Designing a helical minibinder against glutaredoxin

The site on glutaredoxin considered here poses a problem of mixed chemistry. Its largely helical surface places nonpolar side chains among lysines and acidic residues, so a binder must cover greasy groups without stranding charged ones away from water.

Target sequence: MTRVKIYSTGTCPICDKAKSLLTKWGVAYQEIRVDQDQAGLKEMMQVSNNARTVPQITIDEKWIGGFTELTELHMDGELDDLIESPD

Starting binder, 87 residues: HPSKEDRVVGILEDLIEILGDQAKEYEKVSDDQKTLNRILSMRQKMINTLEDFRKYGGSRDDLRETVKGFLQFLEKFQAEITRVQNQ

Modelled complex:
Amino acid sequence: MTRVKIYSTGTCPICDKAKSLLTKWGVAYQEIRVDQDQAGLKEMMQVSNNARTVPQITIDEKWIGGFTELTELHMDGELDDLIESPD
Amino acid sequence: HPSKEDRVVGILEDLIEILGDQAKEYEKVSDDQKTLNRILSMRQKMINTLEDFRKYGGSRDDLRETVKGFLQFLEKFQAEITRVQNQ
């Protein structure tokens, strides 16, 4: 089951790096291409309090932010706690 | 799980790689030497930070805050670089 969503575009190197890091850390994720999916774009804006930049990341429908916030969770060791603590 | 110190060092190493890749991509699509030099200068600051920490040590909180500053730089600068690459 995929608990992590990343909202991205096809022309976003920092999105590519975020996906690469999730893979490196063994975290499965669902990608939503907001440059190809207007419903996905609206979803991103709703969960992120109208953020207009990519990437945006949610875990279990909870908005955590973008690349900065994802890497901060990892650096603090909190990412594993969130993923291993279902529901 | 890696220690918090290892996670911070790992992220700093990843940022150094990201900026190296971005410098190469930027050079392919632009002859703007000022922007290229800003990318390379920040990358060098990251390298110096990593080398100083490995050689002399220091506060883990200070390193983490420094790396968070680098992340914020990357995020702000990424939008400008992506705009140039996308025309």
């Amino acid at each position: 089951m995929t608990r992590v969503k990343i909202y991205s575009t096809g022309t976003c190197p920092i999105c590519d790096k975020a996906k690469s890091l999730l893979t490196k850390w063994g975290v499965a994720y669902q990608e939503i291409r907001v440059d190809q999916d207007q419903a996905g774009l609206k979803e991103m804006m709703q969960v992120s309090n109208n953020a207009r930049t990519v990437p945006q990341i949610t875990i279990d429908e909870k908005w955590i932010g973008g690349f900065t916030e994802l890497t901060e969770l990892h650096m603090d060791g909190e990412l594993d706690d969130l993923i291993e603590s279902p529901d | 799980h890696p220690s918090k110190e290892d996670r911070v060092v790992g992220i700093l190493e990843d940022l150094i790689e990201i900026l190296g890749d971005q410098a190469k991509e930027y050079e392919k699509v632009s002859d703007d030497q000022k922007t290229l030099n800003r990318i390379l200068s920040m990358r060098q600051k990251m390298i110096n930070t990593l080398e100083d920490f490995r050689k002399y040590g220091g506060s883990r909180d200070d390193l983490r805050e420094t790396v968070k500053g680098f992340l914020q730089f990357l995020e702000k600068f990424q939008a400008e670089i992506t705009r140039v690459q996308n025309q």

All structures and binding outcomes here come from computational prediction, not measurement. The binder meets the target with its first and third helices. Each mutant is made from, and compared with, the best design so far, called the template.

(1) Threonine 82, in the binder's third helix, goes to tyrosine. The threonine only grazes target Pro13. Computed binding is essentially unaltered, and the template stays. Tyr82 finds no lasting partner, so the larger ring apparently adds no useful interface.

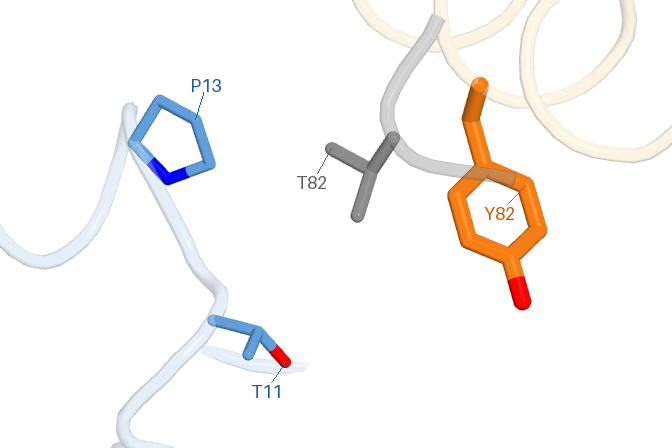
Binder threonine 82 to tyrosine near target Thr11 and Pro13, with the old side chain gray, the new one orange and target residues blue. The close-ups each come from a single predicted structure, whose polar contacts are dashed; a bond that most other predictions lack is treated as absent in the text.

(2) Isoleucine 18, which rests against target Lys17 from the first helix, goes to leucine. Given this substitution, the binder is predicted to bind far better, and the mutant becomes the template. Leu18 reaches target Pro13, Ile14 and Phe67 as well as Lys17, and binder Gln22 now meets Pro13. Leucine and isoleucine are isomers, so the probable cause is shape: branching one carbon farther from the backbone suits this nonpolar patch.

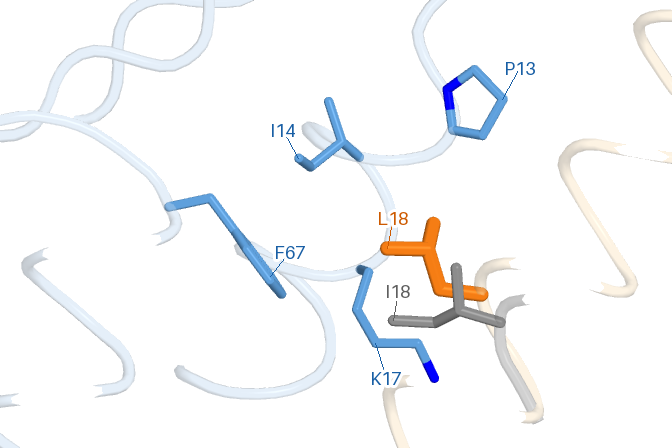
Binder isoleucine 18 to leucine, with target Pro13, Ile14, Lys17 and Phe67.

(3) Leucine 18, in contact with target Pro13, Ile14, Lys17 and Phe67, goes to glutamate. Predicted binding trails the template's by a wide margin, so leucine stays. Glu18 touches only Lys17 and forms no salt bridge with it. A carboxylate is presumably a poor cover for nonpolar surface, even with a lysine nearby.

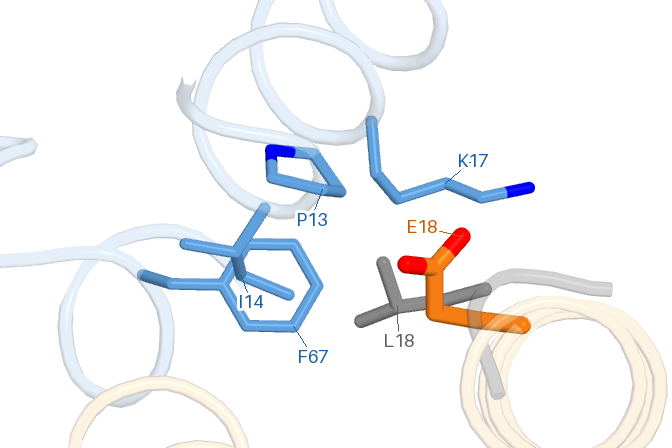
Binder leucine 18 to glutamate, with target Pro13, Ile14, Lys17 and Phe67.

(4) Aspartate 14 goes to phenylalanine, leucine 15 to isoleucine, leucine 18 to glutamine and glutamine 78 to methionine. In the template, Asp14 pairs with target Lys17 and Lys24 and touches Leu21, Leu15 meets target Phe67, Leu18 covers its patch, and Gln78 lies against target Ile14. Modelled affinity goes down, and the template stays. The binder shifts on the target, Phe14 has neither salt bridge, Ile15 loses steady contact, and Gln18 keeps only target Lys17, although Met78 spreads over target Pro13, Ile14 and Lys17. The first helix's losses may outweigh that gain, but no single substitution can be blamed.

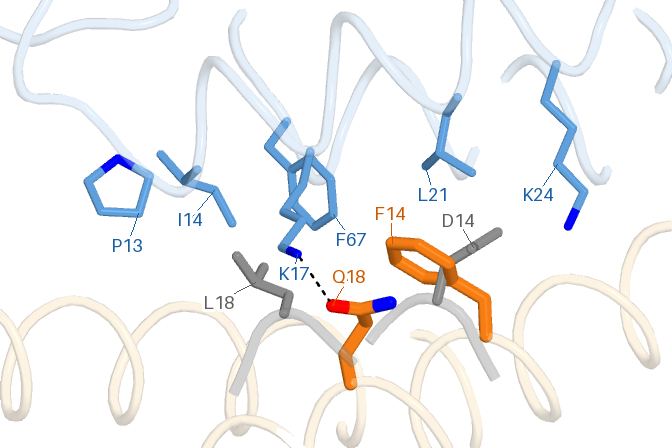
Binder aspartate 14 to phenylalanine and leucine 18 to glutamine, with target Pro13, Ile14, Lys17, Leu21, Lys24 and Phe67.

(5) Threonine 35, a second-helix residue with no persistent target contact, goes to isoleucine. The binder is predicted to hold the target about as firmly, and threonine is retained. Ile35 likewise stays out of the interface, which probably explains the indifference.

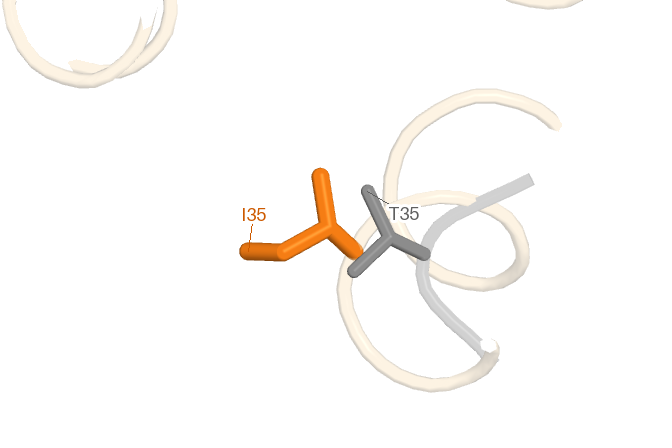
Binder threonine 35 to isoleucine, with no target residue near enough to draw.

(6) Leucine 71, which presses on target Phe67 and Thr71 from the third helix, goes to alanine. The computation gives tighter binding, and this mutant becomes the template. Ala71 sits against target Phe67 and Thr68, while binder Arg64 gains a salt bridge to target Glu72 and contact with Met75. A smaller side chain may let the helix settle more comfortably, even though binder Lys68 gives up its salt bridge to target Asp76.

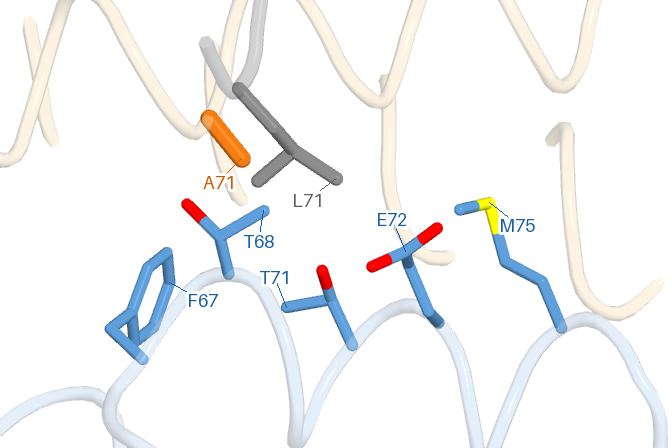
Binder leucine 71 to alanine, with target Phe67, Thr68, Thr71, Glu72 and Met75.

(7) Aspartate 14 goes to tyrosine. In this template the aspartate touches target Leu21 and pairs with Lys24. With tyrosine, the binder is expected to bind worse, so aspartate stays. Tyr14 keeps the Leu21 contact but cannot form the salt bridge, which suggests that the negative charge matters.

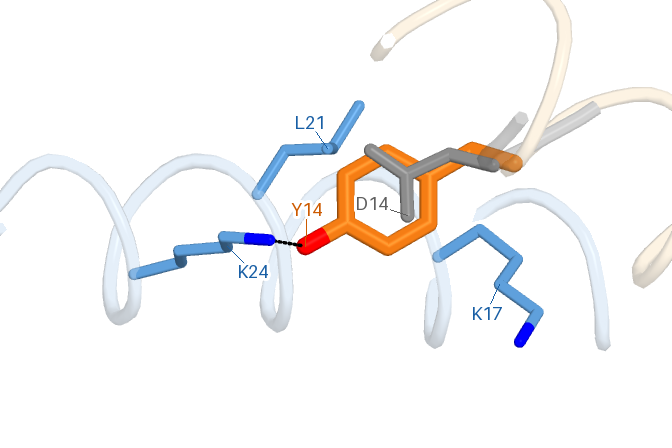
Binder aspartate 14 to tyrosine, with target Lys17, Leu21 and Lys24.

(8) Aspartate 14 goes to valine, alanine 71 to asparagine, glutamate 75 to methionine and glutamine 78 to isoleucine. Beforehand, Asp14 pairs with target Lys24, Ala71 touches target Phe67 and Thr68, Glu75 hydrogen bonds to those same two residues, and Gln78 bonds to the backbone of target Ile14. Predicted binding falls short of the template's, and none is kept. Val14, Met75 and Ile78 still touch the target but lack those polar links, while Asn71 gains a hydrogen bond to target Thr71. Trading polar pairings for plain packing is a plausible cost, though the individual effects cannot be separated.

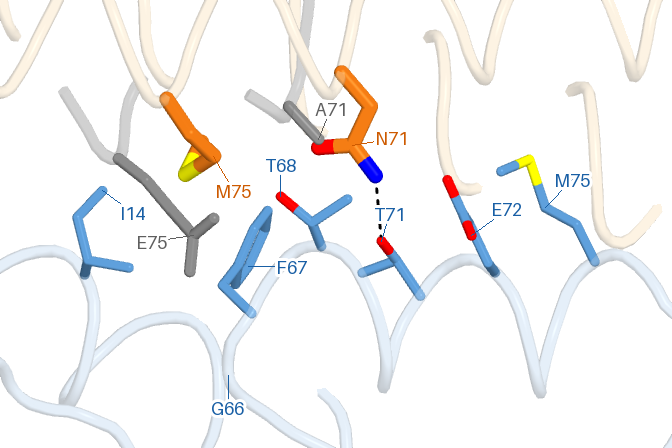
Binder glutamate 75 to methionine and alanine 71 to asparagine, with target residues including Ile14, Phe67, Thr68 and Thr71.

(9) Lysine 4, which brushes target Met75 and Asp76 from the start of the first helix, goes to arginine. Computed affinity holds about steady, and the template is unchanged. Arg4 only skims Met75, so exchanging one cation for another at this edge seems to matter little.

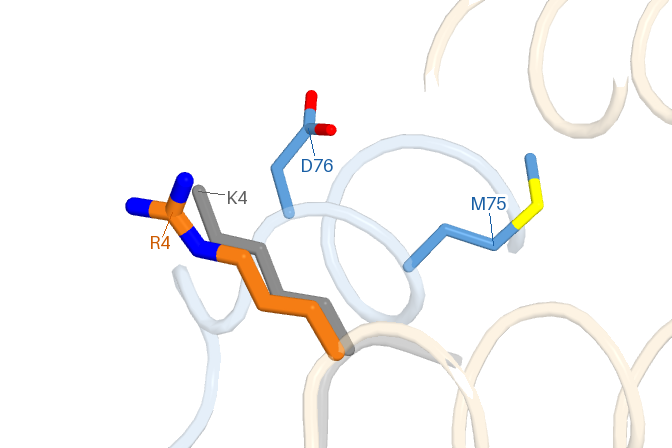
Binder lysine 4 to arginine, with target Met75 and Asp76.

(10) Arginine 7 goes to tyrosine, isoleucine 11 to asparagine, valine 67 to isoleucine and glutamate 75 to histidine. In the template, Arg7 pairs with target Asp80, Ile11 nestles among target Trp25, Thr71, His74 and Met75, Val67 touches that same methionine, and Glu75 hydrogen bonds to target Phe67 and Thr68. The modelled binder holds the target far less firmly, and the set is dropped. Tyr7 replaces the salt bridge with a hydrogen bond, Asn11 touches target Met75 and bonds to the backbone of Thr71, and Ile67 keeps the valine's contact. His75 makes none of the glutamate's hydrogen bonds, and binder Leu15 and Leu18 each lose some packing. These losses probably add up, with no one substitution shown to be responsible.

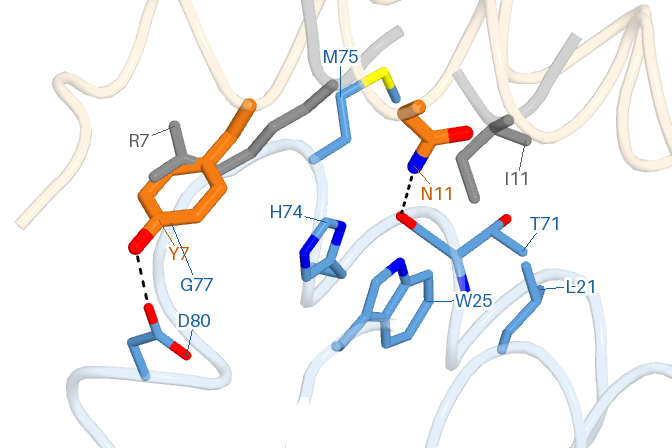
Binder arginine 7 to tyrosine and isoleucine 11 to asparagine, with target residues including Trp25, Thr71, His74, Met75 and Asp80.

(11) Arginine 64, which pairs with target Glu72 and Asp76 and touches Met75 from the third helix, goes to lysine. The calculation returns much the same binding, so arginine remains. Lys64 keeps both salt bridges, suggesting that positive charge counts for more here than the group carrying it.

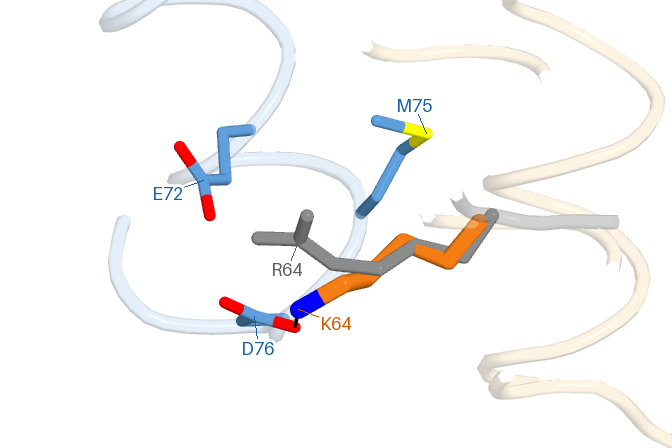
Binder arginine 64 to lysine, with target Glu72, Met75 and Asp76.

(12) Glutamate 17, in the first helix and salt-bridged to target Lys17, goes to leucine. The binder is expected to bind about as well, and the template stays. Leu17 makes no stable contact with the target. The lost bridge may be worth little, as is common for ion pairs exposed to water.

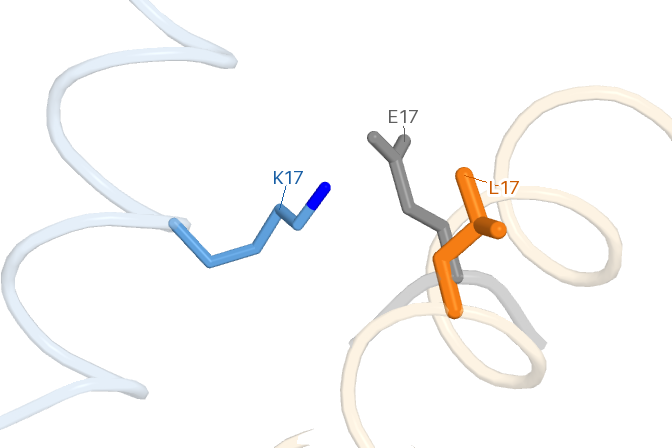
Binder glutamate 17 to leucine, with target Lys17.

(13) Isoleucine 11, among target Trp25, Thr71, His74 and Met75, goes to asparagine, this time alone. Predicted binding surpasses the template's, and the mutant takes its place. Asn11 loses Trp25 but still touches Thr71 and Met75, and its hydrogen bond to His74 may repay the lost packing. The same substitution appears in mutant 10, so a group's result is no verdict on each member.

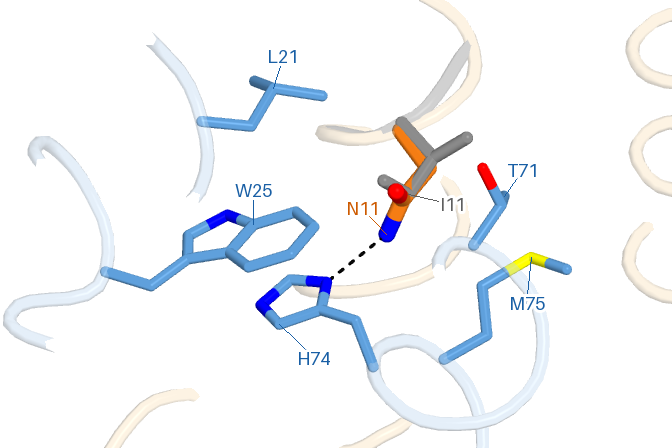
Binder isoleucine 11 to asparagine, with target Leu21, Trp25, Thr71, His74 and Met75.

(14) Leucine 74, a third-helix residue in glancing contact with target Ile14, goes to alanine. Modelled affinity stays roughly level, and the substitution is not carried forward. Ala74 is equally marginal to the interface, so the leucine's bulk apparently contributes little.

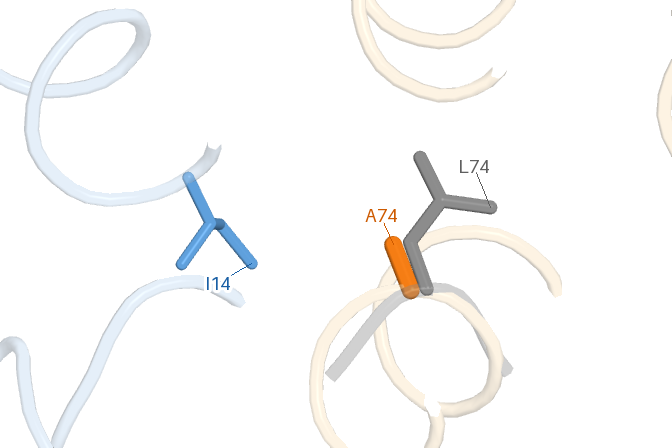
Binder leucine 74 to alanine, with target Ile14.

(15) Asparagine 11 returns to isoleucine, while arginine 60 goes to valine, leucine 74 to alanine and phenylalanine 77 to methionine. In the template, Asn11 hydrogen bonds to target His74, Arg60 grazes target Met75, Leu74 grazes target Ile14, and Phe77 has no regular target partner. The binder is predicted to hold the target more firmly, and all four enter the template. Ile11 regains target Trp25, while Val60, Ala74 and Met77 make little or no contact. Binder Asp14 adds a salt bridge to target Lys17, and binder Arg7 trades its bridge to target Asp80 for a hydrogen bond to the backbone of Met75. The contacts do not settle the cause: asparagine outranks isoleucine in mutant 13, and Ala74 alone is neutral. The combination may subtly adjust how the helices sit.

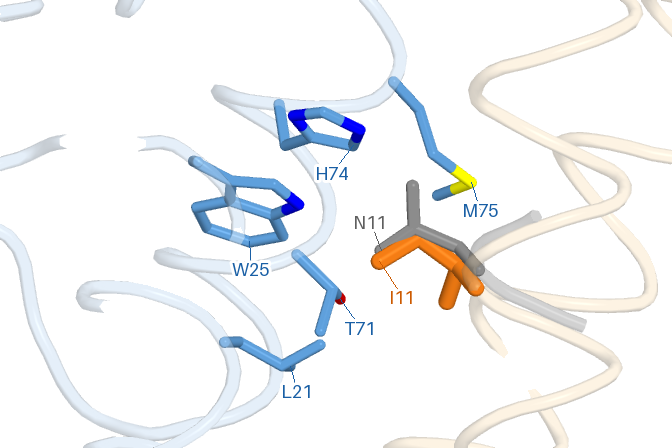
Binder asparagine 11 to isoleucine, with target Leu21, Trp25, Thr71, His74 and Met75.

(16) Aspartate 14, now bridging target Lys17 and Lys24 and touching Leu21, goes to glutamate. Computed binding is about the same, and aspartate stays. Glu14 keeps both bridges and the packing, so the flexible lysines seem to accommodate an extra methylene.

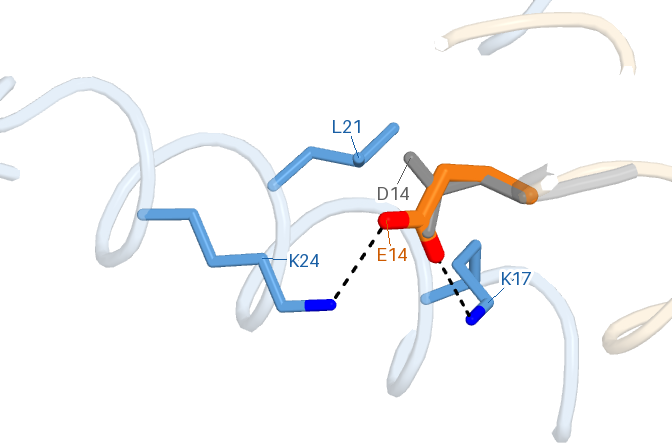
Binder aspartate 14 to glutamate, with target Lys17, Leu21 and Lys24.

(17) Aspartate 14, with those same partners, goes to tryptophan. Given this substitution, the binder is predicted to bind worse, and the template stands. Trp14 lies across target Lys17, Ser20, Leu21 and Lys24 but forms no salt bridge, and binder Arg7 loses its hydrogen bonds to the target backbone. As with tyrosine, an aromatic ring appears unable to make up for the missing charge.

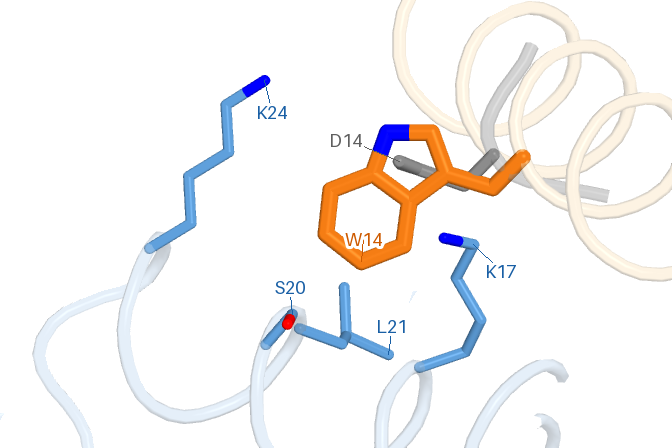
Binder aspartate 14 to tryptophan, with target Lys17, Ser20, Leu21 and Lys24.

The best design overall is mutant 15, which differs from the start by Leu18, Val60, Ala71, Ala74 and Met77. It is predicted to bind far better than the starting binder, and its interface is modelled with confidence.

Final sequence: HPSKEDRVVGILEDLIELLGDQAKEYEKVSDDQKTLNRILSMRQKMINTLEDFRKYGGSVDDLRETVKGFAQFAEKMQAEITRVQNQ

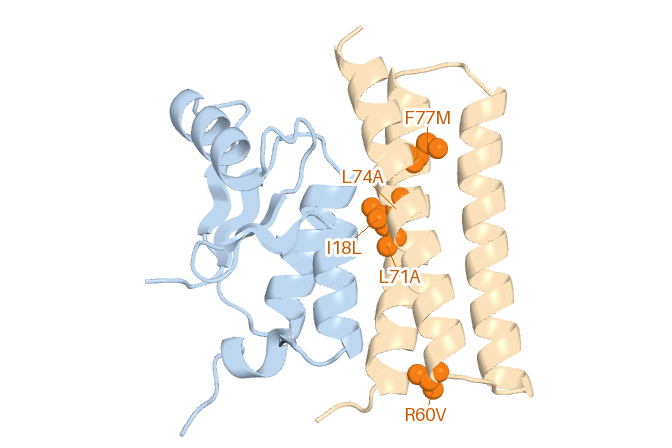
The final complex, with the target pale blue, the binder pale orange and side chains that differ from the start as orange spheres.

What does this target want from a binder? On the first helix, the predictions favor leucine at position 18, fitted against target Pro13, Ile14, Lys17 and Phe67, and either acidic residue at position 14, facing target Lys17 and Lys24. Position 11 can pack as isoleucine or hydrogen bond as asparagine, with the choice perhaps depending on the surrounding sequence. Nearby, the best design keeps Arg7 bonded to the backbone of target His74 and Met75.

On the third helix, the predictions favor a small residue, alanine, at position 71 and accept either arginine or lysine at 64, opposite target Glu72 and Asp76. Binder Glu75 and Gln78 supply hydrogen bonds to the target backbone and seem worth keeping, although they, like Arg7, are varied only in groups. The predictions argue against glutamate or isoleucine at 18, the bulk of leucine at 71, and an aromatic ring in place of the carboxylate at 14.